Designing a nanobody against a Streptomyces DUF6303 family protein

The target is a DUF6303 family protein from Streptomyces, possibly a single domain of it. The site is a surface of strands, loops and a short helix that mixes aromatic, aliphatic and charged side chains.

Target sequence: MTYEARMVTRFTGLWSLYIVTDSQWVSDWPAFDFARASAPNWAERMEALASLGYEPVNPEADWEWLELSEPDDYRVRLLARFPVQPLTSGAES

Starting nanobody: QVQLVESGGGLVQPRGSLRLSCAASGFTLDPFYMSWYRQAPGKEREMVSTILLIAGITNYSDSVKGRFTISRDNAKNTVYLHMNSLKPEDTAVYYCNAKDSYNNPWGQGTQVTVSS

The predicted pose of the binder on its target:
Amino acid sequence: MTYEARMVTRFTGLWSLYIVTDSQWVSDWPAFDFARASAPNWAERMEALASLGYEPVNPEADWEWLELSEPDDYRVRLLARFPVQPLTSGAES
Amino acid sequence: QVQLVESGGGLVQPRGSLRLSCAASGFTLDPFYMSWYRQAPGKEREMVSTILLIAGITNYSDSVKGRFTISRDNAKNTVYLHMNSLKPEDTAVYYCNAKDSYNNPWGQGTQVTVSS
Repeated sequence: MTYEARMVTRFTGLWSLYIVTDSQWVSDWPAFDFARASAPNWAERMEALASLGYEPVNPEADWEWLELSEPDDYRVRLLARFPVQPLTSGAES
Repeated sequence: QVQLVESGGGLVQPRGSLRLSCAASGFTLDPFYMSWYRQAPGKEREMVSTILLIAGITNYSDSVKGRFTISRDNAKNTVYLHMNSLKPEDTAVYYCNAKDSYNNPWGQGTQVTVSS
């Protein structure tokens, strides 16, 4: 199964990551709090994904960056998207 | 401790409208998402709508799609449930819930009654 990791700043400006899964409820989607204002580097993203049980579909692919606008907040926020899949290491024994 | 406070419930006629509010009390809450649930007498609590606050993504149960709208205001700690075209089966206590890395608080609920 291929899912999508998304990394975005929270309301407080701190970075978080979540995994878009096949659940229709966003409250079921795994999430990770980087708890810092600077964007995580590649290694930090991979560690966060692994802690949630995920790995890249293609580790050589780039994250896709998008701008977000909040309704009554004139600040521009960034979101990054990246294809992921469940880790296979926990599936064998 | 962070608490959630619902308001805006009441008695309404079928096809009527209500707006529920869910506000955080406490000044450090920065949740990943906030959700509305409801529980009718004798039934299990069910999710009605949720918003992933960090991305503005919304979800609705099939029973309320097209009738209910979840939104947030500029304060970022307040979420609304706009309920339109209300039906008797929407009668329930409505609860809001939030979740971040550390906390998953619930409100005490607000009664919505749609008279037949």

Numbering is sequential along each chain and follows no antibody scheme. The target's strands supply residues including Val8, Arg10, Tyr18, Ala31, Phe32, Asp33, Leu68, Arg77 and Leu79. Its Val26 and Ser27 lie in the helix, and its Phe11, Thr12, Trp25 and Trp29 in loops.

All structures and effects on binding described here are computed rather than measured. Each mutant is compared with the parent, the best design so far, and its change is carried forward only if it improves on that parent.

1. What does methionine in place of Ala55, in the binder's CDR2, do to binding? Prediction: The mutant is predicted to bind more tightly and becomes the parent. Alanine touches the target's Tyr18, while methionine keeps that contact and also reaches Leu68 and Leu79. Its long, flexible side chain probably covers a hydrophobic patch beyond the reach of a methyl group. Elsewhere, binder Phe32 gains contact with target Ser16, and binder Tyr33 gains a hydrogen bond to the backbone of target Val26.

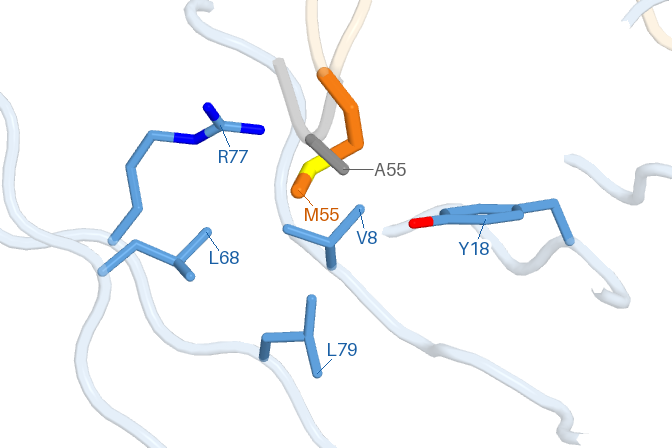
Methionine (orange) in place of Ala55 (gray), with target Val8, Tyr18, Leu68, Arg77 and Leu79 in blue. Only one of the repeated predictions is pictured each time, with dashes for its possible hydrogen bonds; the description keeps to bonds found in a majority of the models.

2. How does histidine in place of Lys99, in CDR3, fare? Prediction: Predicted affinity falls, so lysine stays. Lysine only grazes the target's Ser27, and histidine makes no lasting contact with the target. The shorter reach or the loss of positive charge may matter, but so faint a contact explains little.

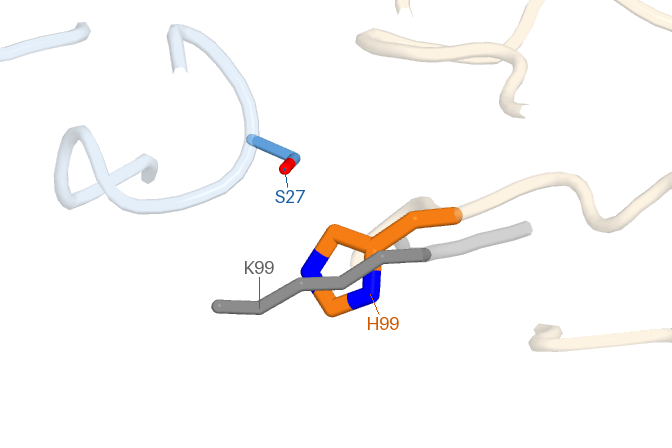
Histidine in place of Lys99, with target Ser27.

3. What follows from glutamate in place of the binder's Phe32, in CDR1? Prediction: The change is predicted to destabilize the complex greatly and is dropped. The parent's ring rests against target Arg10, Ser16, Ala31, Phe32 and Asp33, whereas the mutant cannot be placed reliably on the target. Although glutamate could in principle pair with Arg10, it lacks the broad nonpolar face that this surface seems to need.

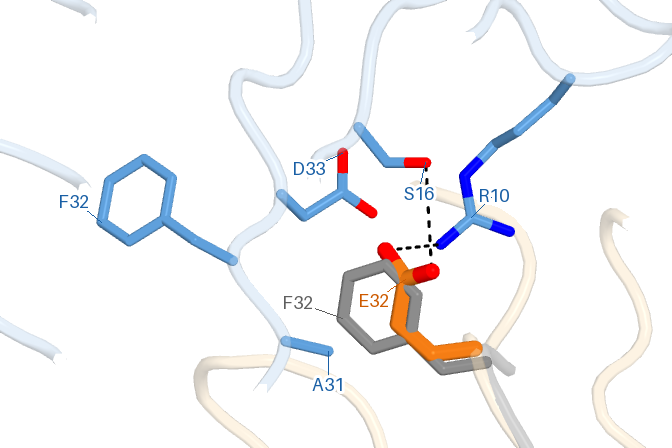
Glutamate in place of binder Phe32, with target Arg10, Ser16, Ala31, Phe32 and Asp33.

4. What is the effect of glutamine in place of Ile51, in CDR2? Prediction: This mutant is predicted to bind more weakly, and isoleucine is kept. Either residue only brushes the target's Val26, and binder Asp30 even gains contacts with target Phe11 and Thr12, so the interface does not explain the loss. Isoleucine may support the nanobody's own fold in a way that polar glutamine cannot.

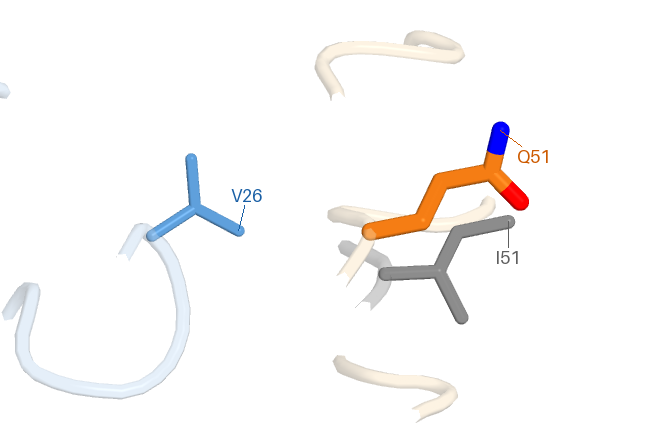
Glutamine in place of Ile51, with target Val26.

5. How does the complex respond to alanine in place of the binder's Phe32? Prediction: Predicted affinity falls sharply, and the parent stands. Alanine removes the ring that spans target Arg10, Ser16 and Ala31 through Asp33, and no dependable binding arrangement emerges. Since alanine adds no charge, loss of the ring is the simplest explanation for both this result and the glutamate one.

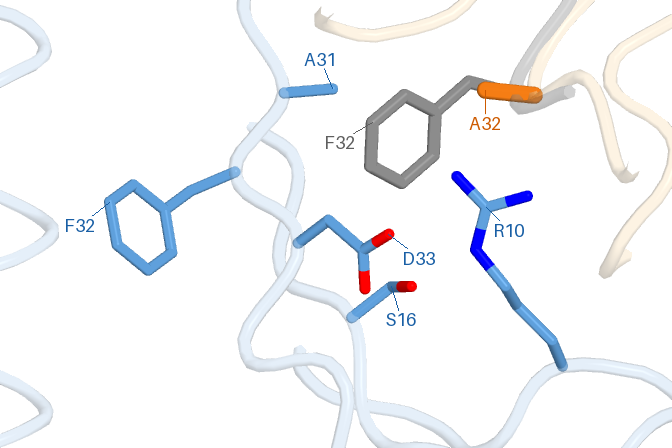
Alanine in place of binder Phe32, with target Arg10, Ser16 and Ala31 through Asp33.

6. What happens with tyrosine in place of the binder's Phe32? Prediction: The change is predicted to be deleterious and is not kept. Tyrosine still lies against target Ala31, Phe32 and Asp33 and adds a hydrogen bond to the Asp33 backbone, but it loses Arg10 and Ser16. Binder Thr50 also parts from target Ser27. Keeping a ring appears to limit the damage, while the hydroxyl may shift it from its preferred seat.

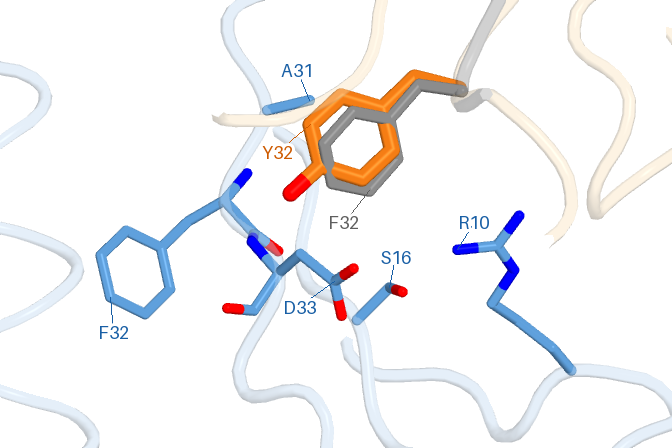
Tyrosine in place of binder Phe32, with target Arg10, Ser16 and Ala31 through Asp33.

7. What does tyrosine in place of the binder's Leu52, in CDR2, do? Prediction: The mutant is predicted to bind far more weakly, so leucine remains. Leucine nestles against the target's Tyr18 and Val26, and with tyrosine the modelled complex becomes uncertain. A larger, rigid ring with a polar tip plausibly does not fit this hydrophobic space.

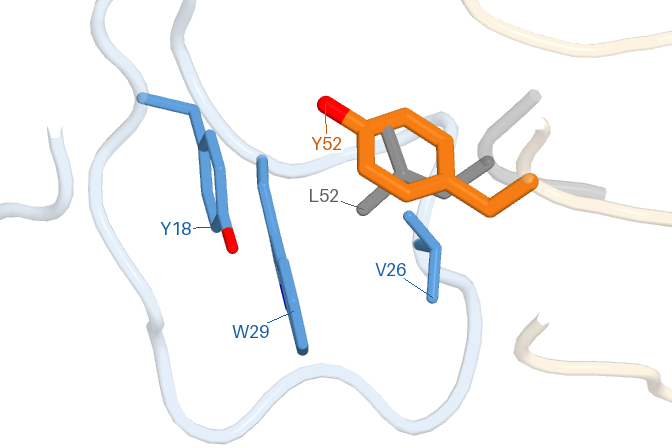
Tyrosine in place of binder Leu52, with target Tyr18, Val26 and Trp29.

8. How does proline in place of Asp30, in CDR1, affect binding? Prediction: Predicted affinity rises, and proline is carried forward. Aspartate forms a salt bridge with target Arg10 in the starting design, but in the current parent its steady contact is a backbone hydrogen bond to that residue, which proline preserves. Binder Lys99 also gains a hydrogen bond to the backbone of target Ser27. Proline restricts backbone motion and may hold the loop in a shape suited to the site.

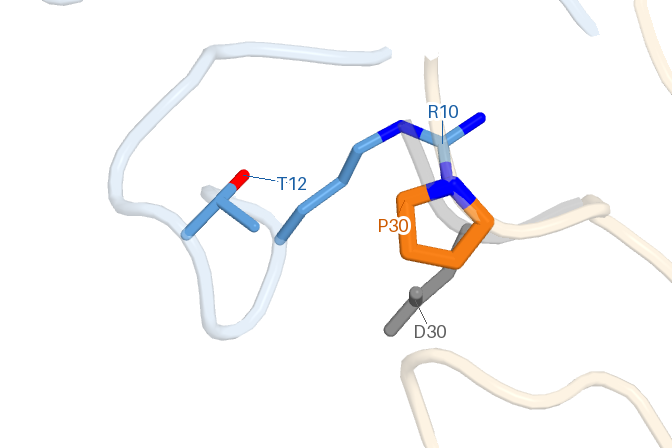
Proline in place of Asp30, with target Arg10 and Thr12.

9. What comes of arginine in place of Leu29, in CDR1? Prediction: The change is predicted to destabilize the complex, and leucine is retained. Both side chains lie against target Asp33 and Ala35, and arginine adds a salt bridge with Asp33, so the contacts alone do not account for the result. The ion pair may fail to repay the cost of ordering a long, charged side chain and stripping away its water.

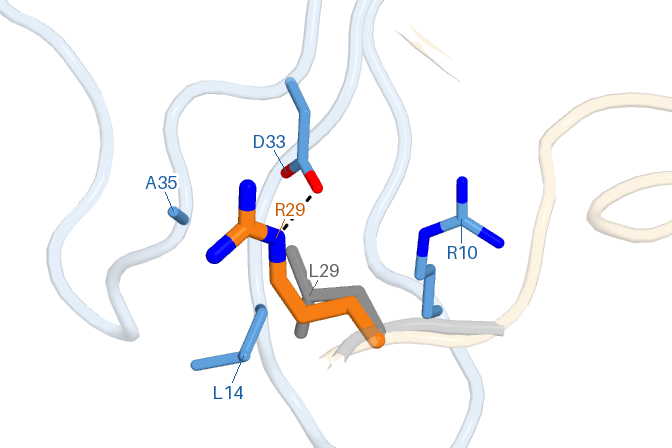
Arginine in place of Leu29, with target Arg10, Leu14, Asp33 and Ala35.

10. How does a mutant with tyrosine in place of Ser101, in CDR3, compare with the parent? Prediction: It is predicted to bind more weakly and is set aside. Serine scarcely reaches the target's Asp33, while tyrosine leans on the target's Leu52, outside the main site. This new contact does not explain the loss, though accommodating the ring could strain the loop.

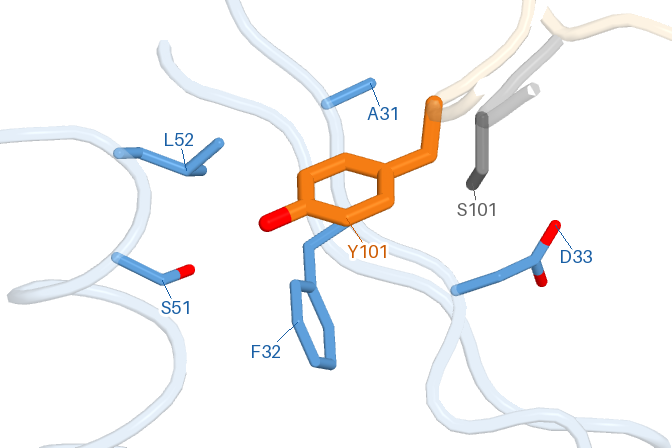
Tyrosine in place of Ser101, with target Ala31, Phe32, Asp33, Ser51 and Leu52.

11. What is expected of glycine in place of Asn59, in CDR2? Prediction: Predicted affinity falls, so asparagine stays. Asparagine hydrogen-bonds to the backbone of target Gln24 and Val26 and rests against Trp25. Glycine merely skims Gln24 and Trp25, and binder Thr50 loses contact with target Ser27. The amide side chain probably helps fasten CDR2 to this stretch of exposed backbone.

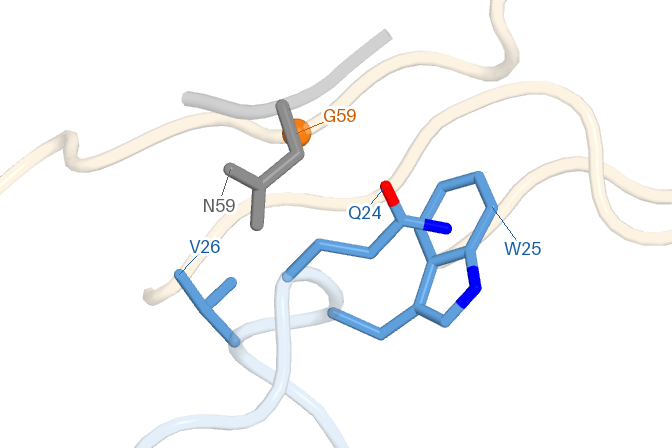
Glycine in place of Asn59, with target Gln24, Trp25 and Val26.

12. What does phenylalanine in place of Tyr33, in CDR1, do to the complex? Prediction: The change is predicted to stabilize it, giving a new parent. The ring still contacts target Val26, Ser27, Trp29 and Ala31, although the hydrogen bonds to the Val26 and Trp29 backbone disappear. Binder Leu52 now touches target Trp29, and binder Asn59 settles against target Val26 while losing its bond to Gln24. Burying the hydroxyl in this largely nonpolar spot may cost more than its hydrogen bonds return.

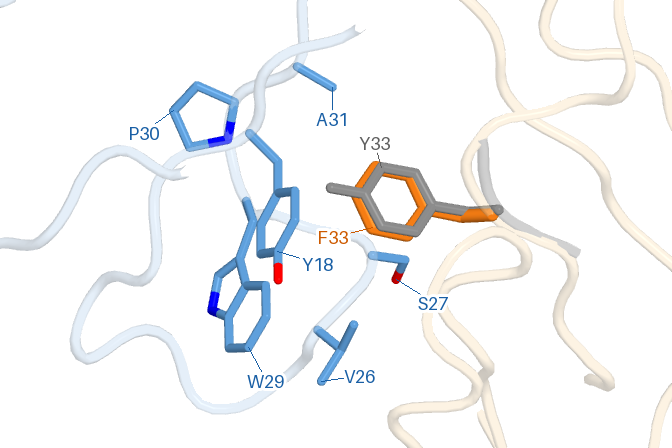
Phenylalanine in place of Tyr33, with target Tyr18, Val26, Ser27, Trp29 and Ala31.

13. How does leucine in place of Asn59 fare? Prediction: The change is predicted to be strongly deleterious and is discarded. In this parent, asparagine contacts target Trp25 and Val26 and hydrogen-bonds to the Val26 backbone. The mutant has no trustworthy placement on the target. Leucine is similar in size but cannot make that side-chain bond, which suggests that polarity matters here.

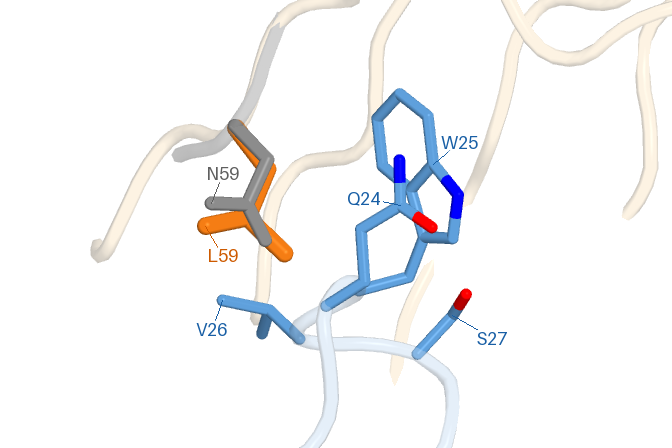
Leucine in place of Asn59, laid onto the parent's pose, with target Gln24, Trp25, Val26 and Ser27.

14. What happens with phenylalanine in place of Asn59? Prediction: The mutant is predicted to bind much more weakly, leaving the parent unchanged. A ring might be imagined stacking on the target's Trp25, but no well-defined complex results. Glycine, leucine and phenylalanine all lack the amide that bonds to target Val26, and the bulkier two may also crowd its backbone.

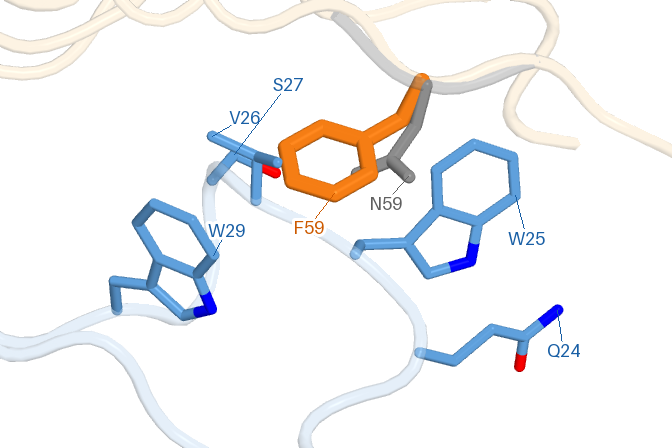
Phenylalanine in place of Asn59, laid onto the parent's pose, with target Gln24 through Ser27 and Trp29.

15. What is the effect of serine in place of Ile54, in CDR2? Prediction: The change is predicted to be beneficial and joins the parent. Serine gives up isoleucine's contacts with target Val8, Arg10 and Tyr18 but keeps the backbone hydrogen bond to Arg77. In CDR1, Pro30 now touches target Thr12, Pro31 gains a backbone hydrogen bond to target Arg10, and Phe32 regains contact with that arginine. Meanwhile, binder Phe32 loses target Ser16 and binder Leu52 loses target Trp29. A smaller side chain may leave Arg10 room to engage CDR1.

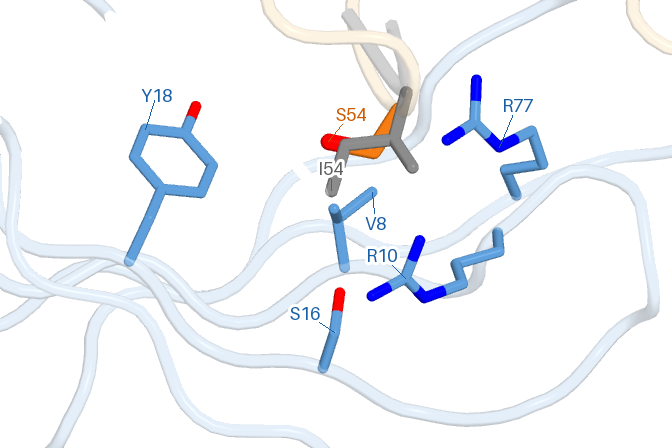
Serine in place of Ile54, with target Val8, Arg10, Ser16, Tyr18 and Arg77.

16. How does arginine in place of the binder's Pro30 affect binding? Prediction: Predicted affinity falls, and proline is kept. The backbone hydrogen bond to target Arg10 survives, but proline's close fit against Arg10 and Thr12 is lost, as is the contact of binder Leu29 with target Asp33. Like aspartate, arginine probably leaves the loop more flexible, and it also brings a like charge near Arg10.

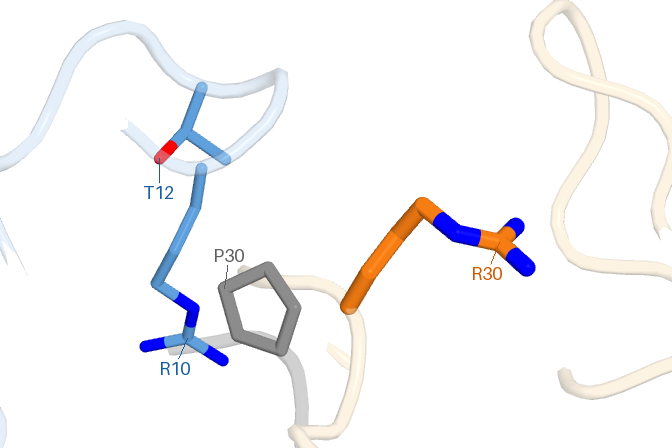
Arginine in place of binder Pro30, with target Arg10 and Thr12.

17. What follows from leucine in place of the binder's Phe33? Prediction: The change is predicted to destabilize the complex severely, so phenylalanine remains. The ring covers target Val26, Ser27, Trp29 and Ala31, and without it the nanobody's position is unresolved. Since tyrosine and phenylalanine both sit here, the spot seems to need a flat aromatic surface beyond simple hydrophobicity.

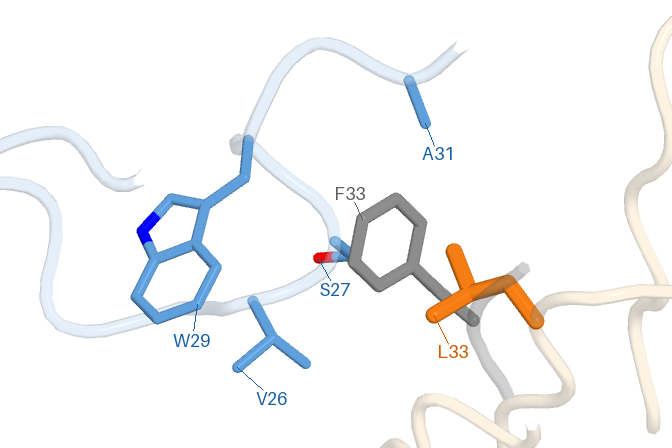
Leucine in place of Phe33, with target Val26, Ser27, Trp29 and Ala31.

18. What does glutamine in place of Pro31, in CDR1, do? Prediction: This mutant is predicted to bind far more weakly and is dropped. Proline makes a backbone hydrogen bond to target Arg10, whereas glutamine holds no steady contact. Binder Leu29 and Pro30 also lose target Asp33 and Thr12, respectively, although binder Thr50 gains target Trp25. The spread of losses along CDR1 suggests that this proline shapes the loop for its neighbors.

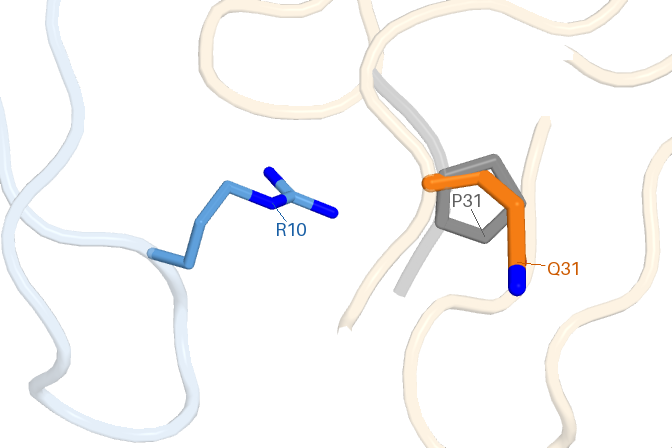
Glutamine in place of Pro31, with target Arg10.

19. How does the complex respond to tyrosine in place of Ser54? Prediction: Predicted affinity falls steeply, and serine stays. Tyrosine keeps the backbone bond to target Arg77, contacts Val8, Arg10, Phe11 and Tyr18, and hydrogen-bonds to Ser16. Binder Thr50 gains target Trp25, and binder Leu29 trades target Asp33 for Leu14, but binder Pro31 loses its bond to target Arg10. Taken with isoleucine, this suggests that bulk here disturbs the fit between Arg10 and CDR1, despite the contacts it adds.

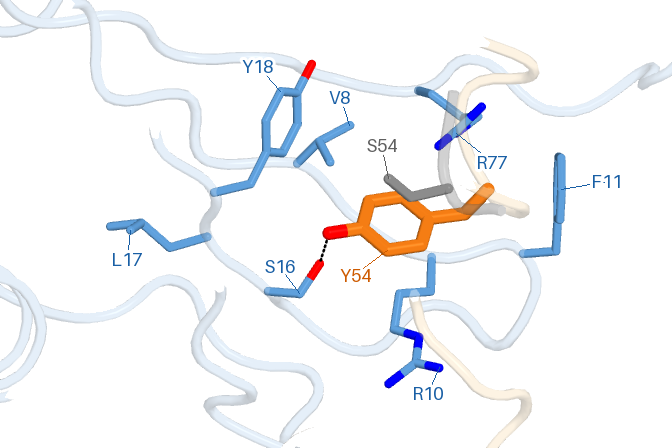
Tyrosine in place of Ser54, with target Val8, Arg10, Phe11, Ser16, Tyr18 and Arg77.

The best design overall has proline in place of Asp30, phenylalanine in place of Tyr33, serine in place of Ile54 and methionine in place of Ala55. It is predicted to bind far more tightly than the starting nanobody, and its interface is modelled with confidence.

Final nanobody: QVQLVESGGGLVQPRGSLRLSCAASGFTLPPFFMSWYRQAPGKEREMVSTILLSMGITNYSDSVKGRFTISRDNAKNTVYLHMNSLKPEDTAVYYCNAKDSYNNPWGQGTQVTVSS

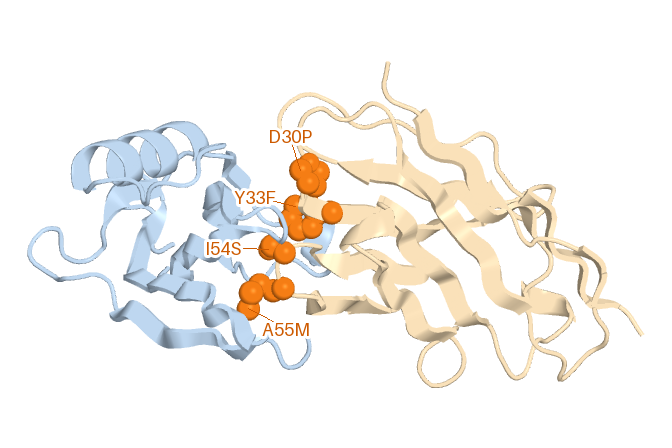
The whole final complex, with the target in pale blue, the binder in pale orange and the side chains that differ from the start as orange spheres.

Against this target, the predictions favor an interface carried mainly by CDR1 and CDR2. In CDR1, they favor leucine at 29, prolines at 30 and 31 presenting their backbone to target Arg10, and phenylalanines at 32 and 33. The first ring lies along target Ala31 through Asp33, and the second against Val26, Ser27 and Trp29.

In CDR2, they favor leucine at 52 against target Tyr18, a small residue such as serine at 54, and a long hydrophobic side chain at 55 to reach target Leu68 and Leu79. Position 59 suits asparagine, whose amide bonds to the backbone of target Val26. The binder's Ile51 and Lys99 also appear worth keeping despite their limited contact.

The predictions argue most strongly against removing the ring at binder position 32 or 33, giving up Pro31, putting a bulky aromatic at 52 or 54, or making 59 hydrophobic. They also disfavor hydroxyls on the CDR1 rings, arginine at 29 or 30, and tyrosine at 101. On this surface, predicted affinity seems to depend more on fit and loop shape than on added hydrogen bonds or salt bridges.